Side-chain chemistry at the interface of a nanobody and a DUF86 protein

A methionine in one of the target's helices offers its flexible, nonpolar side chain to a site otherwise rich in acidic residues. The target is a DUF86 domain-containing protein from Flavobacteriales, and the binder is a nanobody. All structures and changes in binding described here come from computation, not experiment.

Target sequence: MEIDKNLFRLEHIAENIERIENLIKILHSFDNFERKWIESEAMIQCFEIIGEAANHISEDLKGKYPEVAWNEIRGMRNYISHEYFGLQLDSLWDAAINDIPILKKQILKIKSDLTTKS

Starting nanobody: EVQLVESGGGLVQAGGFLRLSCELRGSTSRIRGMAWFRQAPGKEREFVAGMGIYTVYAEFVKGRFTISRDNAKSTVYLQMSSLKPEDTAIYFCARAKLSLYLRRPENIDYWGRGTQVTVSS

Predicted structure:
Amino acid sequence: MEIDKNLFRLEHIAENIERIENLIKILHSFDNFERKWIESEAMIQCFEIIGEAANHISEDLKGKYPEVAWNEIRGMRNYISHEYFGLQLDSLWDAAINDIPILKKQILKIKSDLTTKS
Amino acid sequence: EVQLVESGGGLVQAGGFLRLSCELRGSTSRIRGMAWFRQAPGKEREFVAGMGIYTVYAEFVKGRFTISRDNAKSTVYLQMSSLKPEDTAIYFCARAKLSLYLRRPENIDYWGRGTQVTVSS
Repeated sequence: MEIDKNLFRLEHIAENIERIENLIKILHSFDNFERKWIESEAMIQCFEIIGEAANHISEDLKGKYPEVAWNEIRGMRNYISHEYFGLQLDSLWDAAINDIPILKKQILKIKSDLTTKS
Repeated sequence: EVQLVESGGGLVQAGGFLRLSCELRGSTSRIRGMAWFRQAPGKEREFVAGMGIYTVYAEFVKGRFTISRDNAKSTVYLQMSSLKPEDTAIYFCARAKLSLYLRRPENIDYWGRGTQVTVSS
């Protein structure tokens, strides 16, 4: 039951990572990302959903994977929820390019560990 | 090659203010994953403020410092106010490899030489 809830949240994170990857493919560049406000709003929403899902993962599981930036991801979600207009789009694009691939590998490893435990 | 050049340090009385600057040289046209750390004598280097996807501050800052940037000048600032003697330290500009890991010194790929801030009582 806790494992099922954690897996649900990990799948939700992975889905939104894939959406970020698709947005990068569509946009190709920061210049396009900056100009296309619909796609930038979609990117921001993906980051917020990732943060929300990560926040609901159990503290026990988070403790097993300290290499994941759990606290920083929670801070990001809280910031988007309360300080939206302070977001730096160039920093968000850089995170999508550089941080998200690392998070993807981390999330997929955790999912694999949980599903091969038996 | 990336270089970080700090300036703006100095001696100030308690309650005073300073603005630190960090110019990023030899980099791309964008600032990303920038932070300020500080180190007092005999202590470990500690996180002060960072600017990645959003701004983040160490708890001890309590609204006294503000980080900002000027992309046209490739410069990050730390506006310091209500300075206390315990703020005395060498302040280092830092650039992180990954924006989500600003607080982690092992994620820093470039350090500035540091600028001294001394707050007298």

Numbering runs sequentially along each chain, without an antibody scheme. The nanobody's CDR2 loop covers that methionine, Met76, while CDR1 and the framework meet the target around Asp90. CDR3 stretches from the target's Asp99 to its Pro66–Ala69 loop. Every mutation is in the nanobody, and each mutant is compared with the parent, the best design so far.

The first mutant combines p.Thr55Leu in CDR2 with p.Tyr101Arg in CDR3, for a predicted loss in binding. Thr55 only grazes the target's Tyr79, whereas leucine hydrogen-bonds to it through backbone and touches Gln88. Tyr101 rests on the target's Ala69 and hydrogen-bonds to Gln106 and the backbones of Glu67 and Ala69. Arginine keeps the Ala69 contact but, of these bonds, only that to Glu67. The mutations' effects cannot be separated.

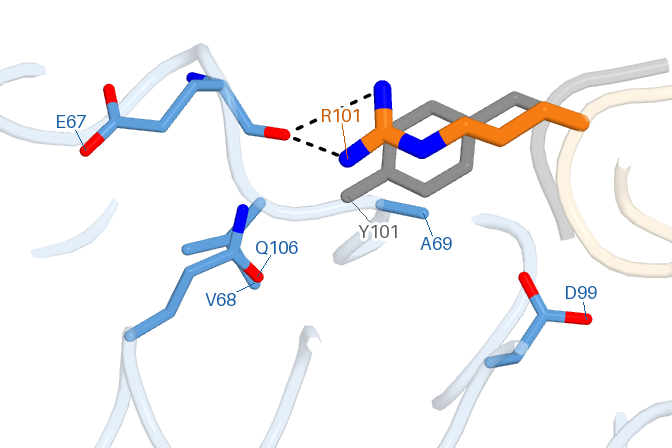
The p.Tyr101Arg site, with the old side chain gray, the new one orange, and target residues including Glu67, Ala69 and Gln106 blue. Throughout, dashed lines are the polar contacts of just the one model drawn; the description keeps to bonds found in a majority of the models.

With p.Tyr101Phe, the predicted loss is large, and the complex cannot be modelled reliably. Phenylalanine keeps the ring but lacks the hydroxyl, suggesting that tyrosine's hydrogen bonding matters at this polar edge of the site.

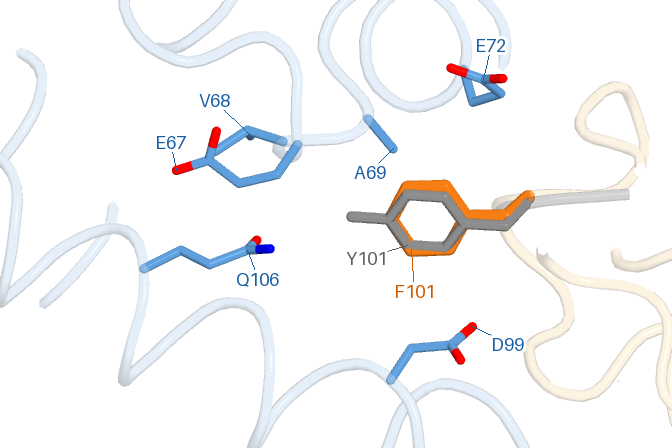
Mutation p.Tyr101Phe beside the target's Glu67, Ala69 and Gln106.

Pairing p.Thr55Arg with p.Leu100Ile brings a large predicted loss. In the parent, CDR3's Leu100 lies against the target's Glu72 and Asp99 and forms a backbone hydrogen bond to Asp99. The mutant has no dependable structure, and this pair alone cannot show which mutation is responsible.

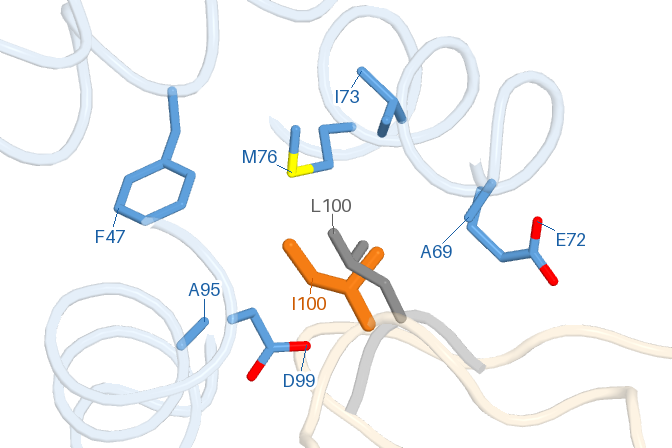
Mutation p.Leu100Ile among the target's Glu72, Ile73, Met76 and Asp99.

The mutant p.Tyr101Leu gives a predicted loss. Leucine still touches the target's Ala69, but tyrosine's hydrogen bonds vanish, and neighboring Leu100 leaves the target's Glu72. Nonpolar contact seems insufficient here, although the contacts do not explain why leucine fares better than phenylalanine.

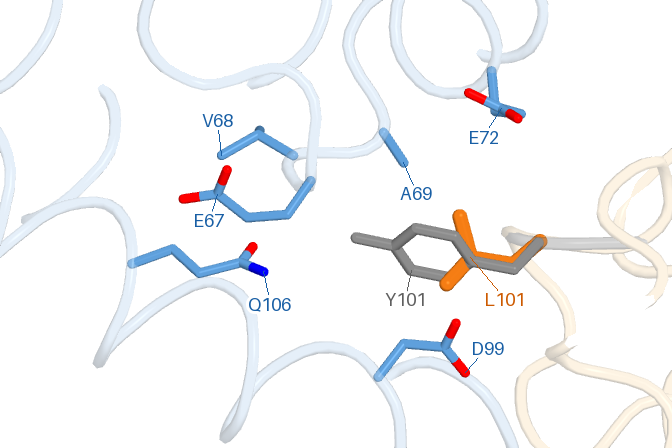
Mutation p.Tyr101Leu near the target's Glu67, Ala69 and Gln106.

A large predicted loss follows p.Leu100Thr, with no reliable binding arrangement. Threonine is shorter and more polar than leucine and branches next to the backbone, so it may fill the space between the target's Glu72 and Asp99 poorly.

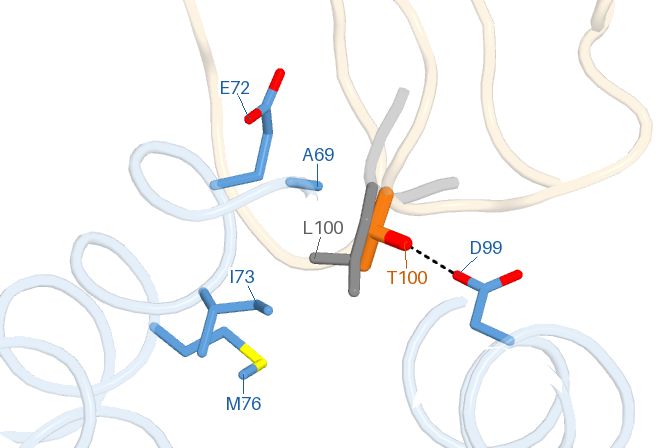
Mutation p.Leu100Thr with the target's Glu72, Ile73 and Asp99.

Together, p.Ile53Phe and p.Leu98Asn produce a large predicted loss. CDR2's Ile53 normally nestles among the target's Met76, Leu92 and Ala95, while CDR3's Leu98 lies along Asn98, Asp99 and Ile102. A ring might crowd the first patch, or an amide might cover the second poorly, but the structure is too uncertain to say.

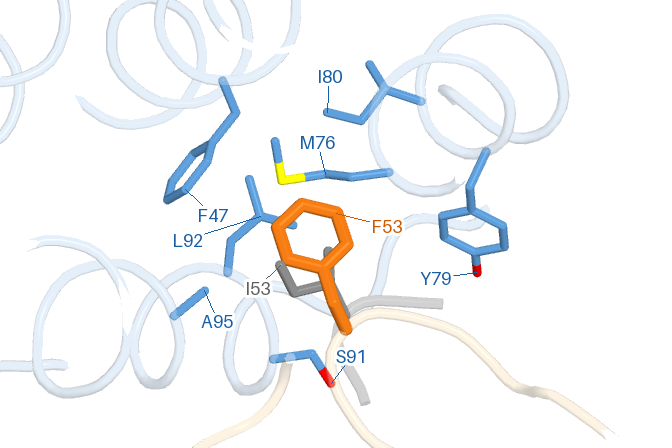
Mutation p.Ile53Phe facing the target's Met76, Leu92 and Ala95.

On its own, p.Leu100Ile causes a large predicted loss and leaves the binder's placement uncertain. It could therefore account for the earlier result with p.Thr55Arg. Isoleucine matches leucine in size and hydrophobicity but branches like threonine, so shape probably matters beside the target's Glu72 and Asp99.

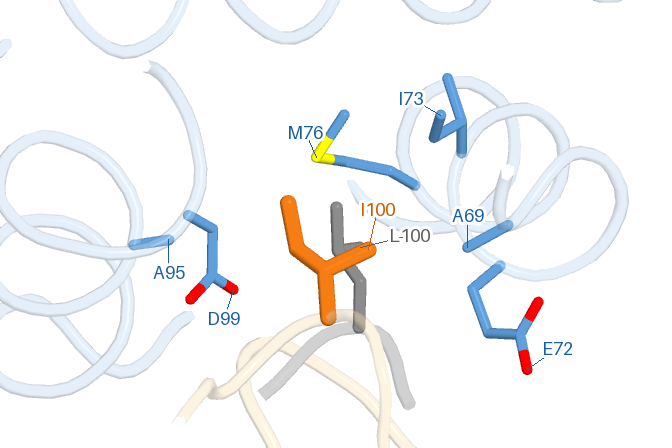
Mutation p.Leu100Ile near the target's Glu72, Met76 and Asp99.

The CDR3 mutation p.Ser99Ala yields a predicted gain and is carried forward. Serine and alanine both make a backbone hydrogen bond to the target's Asp99, while the mutant loses the bond from framework Arg69 to the target's Ser91. These contacts do not explain the gain, but the serine hydroxyl appears dispensable.

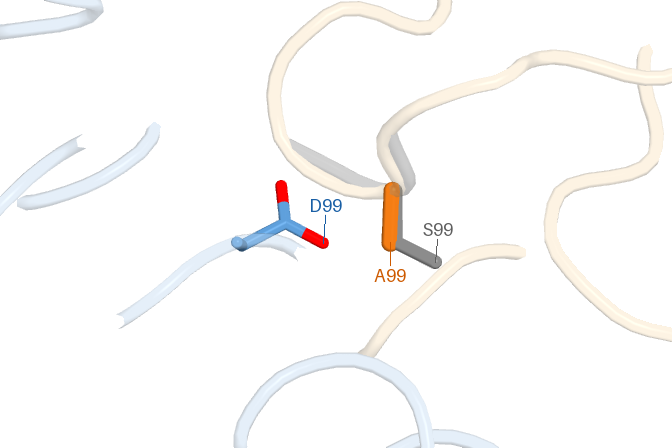
Mutation p.Ser99Ala next to the target's Asp99.

Combining p.Gly52Asp with p.Arg104Asn leads to a large predicted loss, without a trustworthy structure. In the starting design, CDR2's Gly52 makes a backbone hydrogen bond to the target's Ser91, and CDR3's Arg104 bonds to the backbone of Pro66. Aspartate may crowd a close approach, and both mutations make the binder more negative against an acidic site. Neither can be singled out.

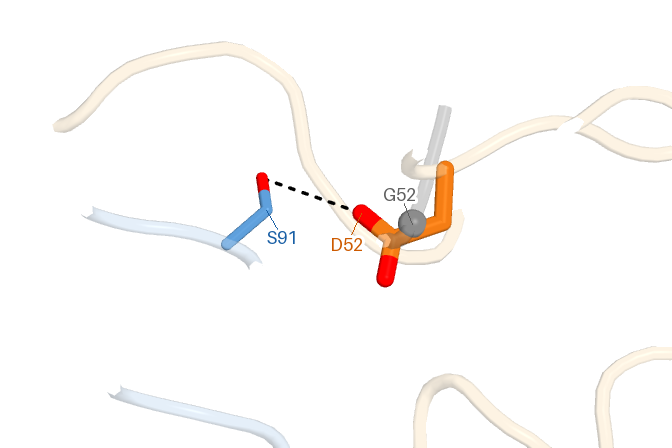
Mutation p.Gly52Asp beside the target's Ser91.

In CDR1, p.Arg32Thr gives a predicted gain and joins Ala99 in the parent. Arginine contacts the target's Asp94 and forms a salt bridge with it. Threonine hydrogen-bonds to Asp94 instead and also touches Asp90 and Ser91, while the binder's Arg30 takes up a salt bridge to Asp94. In CDR3, Lys97 now reaches the target's Asn98, and Leu100 reaches Ile73. The shorter side chain may let the surfaces settle closer.

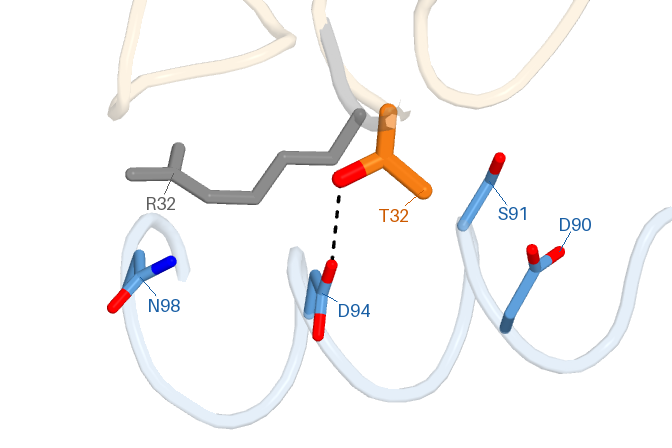
Mutation p.Arg32Thr with the target's Asp90, Ser91 and Asp94.

For p.Tyr54Asp, the result is a large predicted loss. This CDR2 tyrosine spreads over the target's Gly75, Met76 and Tyr79 and hydrogen-bonds to the backbone of Glu72. Aspartate merely brushes Gly75 and Asn78, and the new Lys97 and Leu100 contacts disappear, though others form elsewhere. A small, charged group seems poorly suited to covering this largely nonpolar helix face.

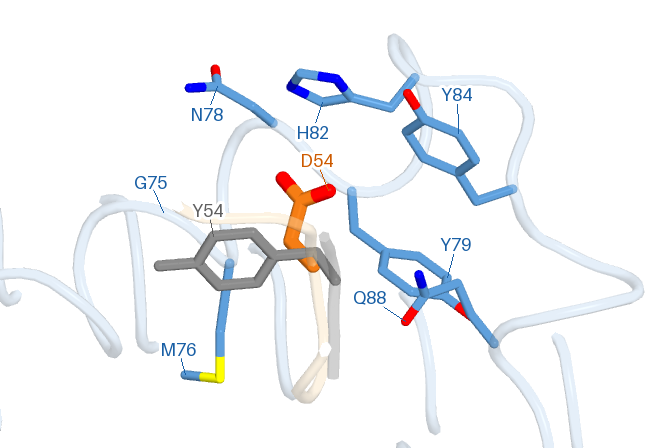
Mutation p.Tyr54Asp over the target's Gly75, Met76 and Tyr79.

Introducing p.Tyr101Thr results in a large predicted loss. Threonine scarcely reaches the target's Ala69 and loses the parent's hydrogen bonds to Gln106 and the Glu67 backbone. A hydroxyl evidently is not enough without tyrosine's length and ring to position it.

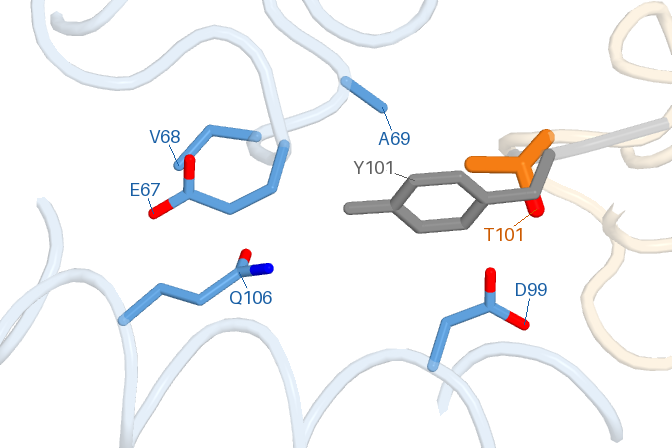
Mutation p.Tyr101Thr near the target's Glu67, Ala69 and Gln106.

With p.Leu100Arg comes a large predicted loss and no reliable complex. The target's Glu72 and Asp99 might seem to invite a positive charge, but the parent's leucine also contacts nonpolar Ile73. As with threonine and isoleucine, the likely difficulty is fitting a space that suits leucine.

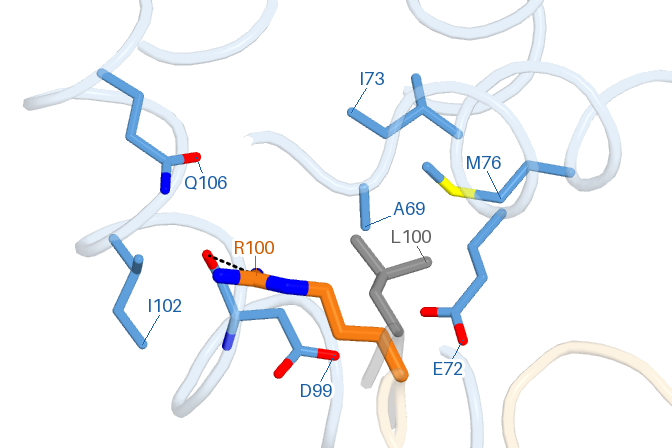
Mutation p.Leu100Arg among the target's Glu72, Ile73 and Asp99.

The mutant p.Arg104Phe shows a large predicted loss. In this parent, arginine only skims the target's Pro66–Ala69 loop, whereas phenylalanine lies against Glu67 and Ala69. CDR2 adds contacts too, but the binder's Thr32, Lys97 and Leu100 part from Asp90, Asn98 and Ile73, respectively. The ring may shift the binder, and removing a positive charge near Glu67 may also be costly.

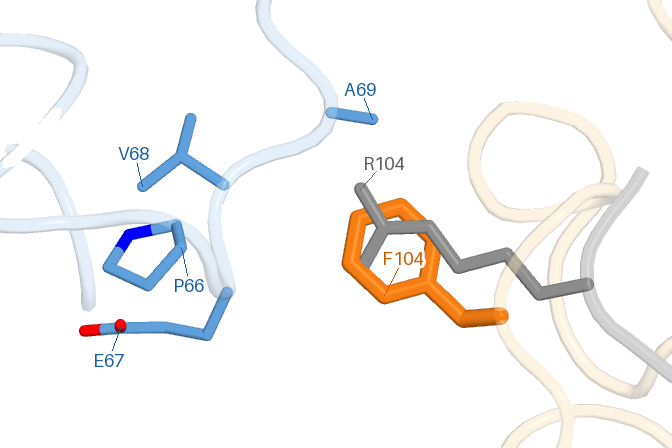
Mutation p.Arg104Phe along the target's Pro66, Glu67, Val68 and Ala69.

The CDR2 pair p.Thr55Pro and p.Val56Gln produces a predicted gain, and both pass into the parent. Proline rests against the target's Tyr79, which threonine only grazed. Glutamine lightly touches Glu72, where valine had no lasting target contact. Proline may help by meeting the aromatic ring and stiffening the loop, but the gain belongs to the pair.

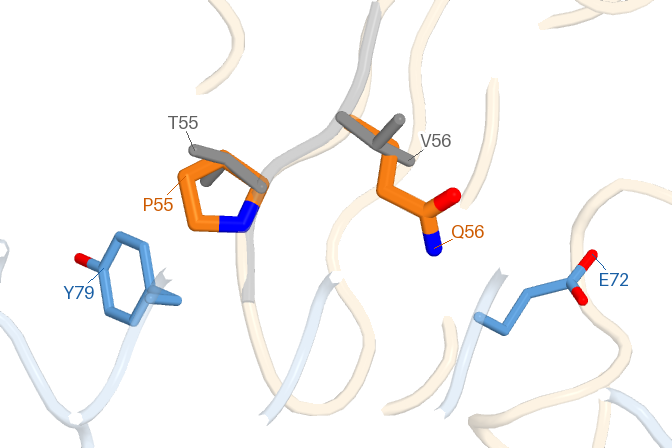
Mutations p.Thr55Pro and p.Val56Gln with the target's Glu72 and Tyr79.

Next, p.Pro55Glu gives a predicted loss. Glutamate gives up the contact with the target's Tyr79 and just brushes Gln88. This supports a role for proline, although the added negative charge may itself be unfavorable.

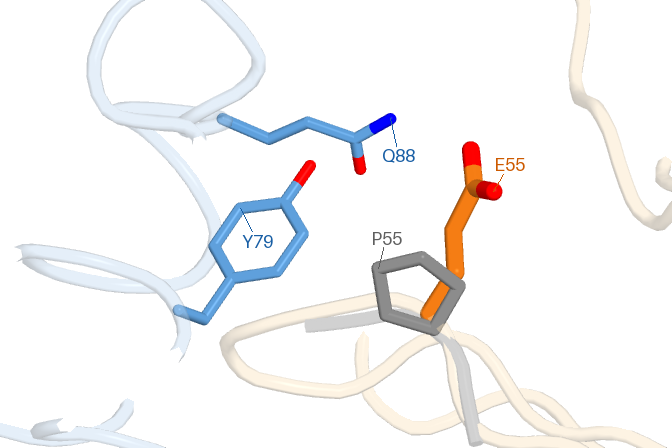
Mutation p.Pro55Glu near the target's Tyr79 and Gln88.

Predicted binding is essentially unchanged by p.Arg104Lys, and the parent is retained. Arginine here hydrogen-bonds to the backbones of the target's Pro66 and Val68. Lysine makes no persistent contact, and Leu100 slips from the target's Ile73. Considered alongside phenylalanine, this suggests that a flexible, positive side chain matters more than those particular bonds.

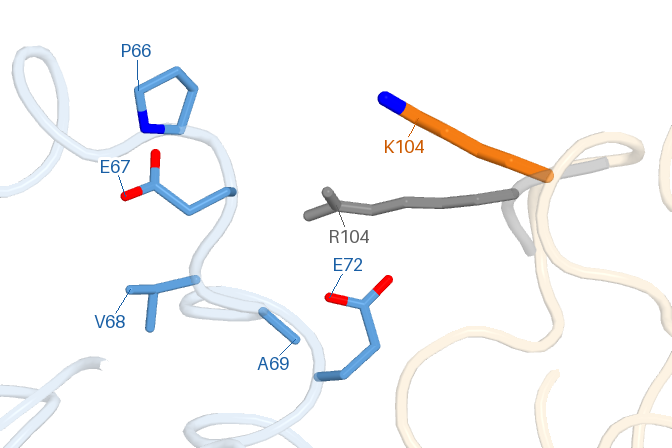
Mutation p.Arg104Lys beside the target's Pro66, Glu67 and Val68.

The best design carries p.Arg32Thr, p.Thr55Pro, p.Val56Gln and p.Ser99Ala. It shows a large predicted gain over the starting nanobody, and its interface is modelled with confidence.

Final nanobody: EVQLVESGGGLVQAGGFLRLSCELRGSTSRITGMAWFRQAPGKEREFVAGMGIYPQYAEFVKGRFTISRDNAKSTVYLQMSSLKPEDTAIYFCARAKLALYLRRPENIDYWGRGTQVTVSS

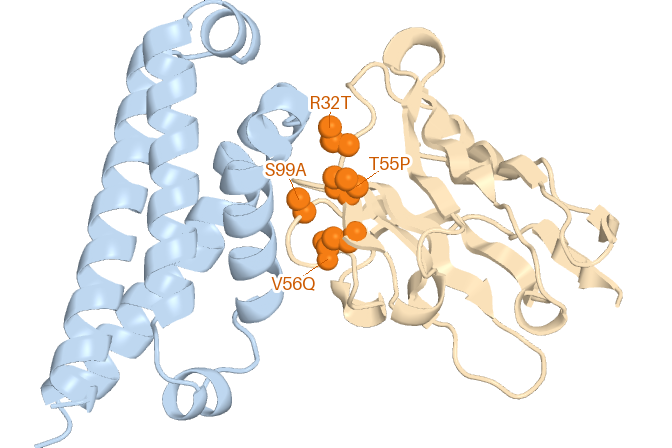
The final complex, with the target pale blue, the binder pale orange, and side chains that differ from the start shown as orange spheres.

Against this target, the predictions favor tyrosine at binder position 54, covering Gly75, Met76 and Tyr79, and at 101, reaching Gln106 and the Glu67–Ala69 backbone. Position 100 favors leucine, fitted against the target's Glu72, Ile73 and Asp99. The binder's Gly52, Ile53 and Leu98 also carry contacts, though they were changed only in paired mutants, and its untested Arg69 forms a salt bridge to Asp90.

Around this core, the models prefer a short hydrogen-bonding threonine at 32 near the target's Asp94, alanine at 99, proline at 55 with glutamine at 56, and arginine or lysine at 104. They argue against acidic residues at 54 or 55, phenylalanine at 104, and even conservative replacements for Leu100 or Tyr101.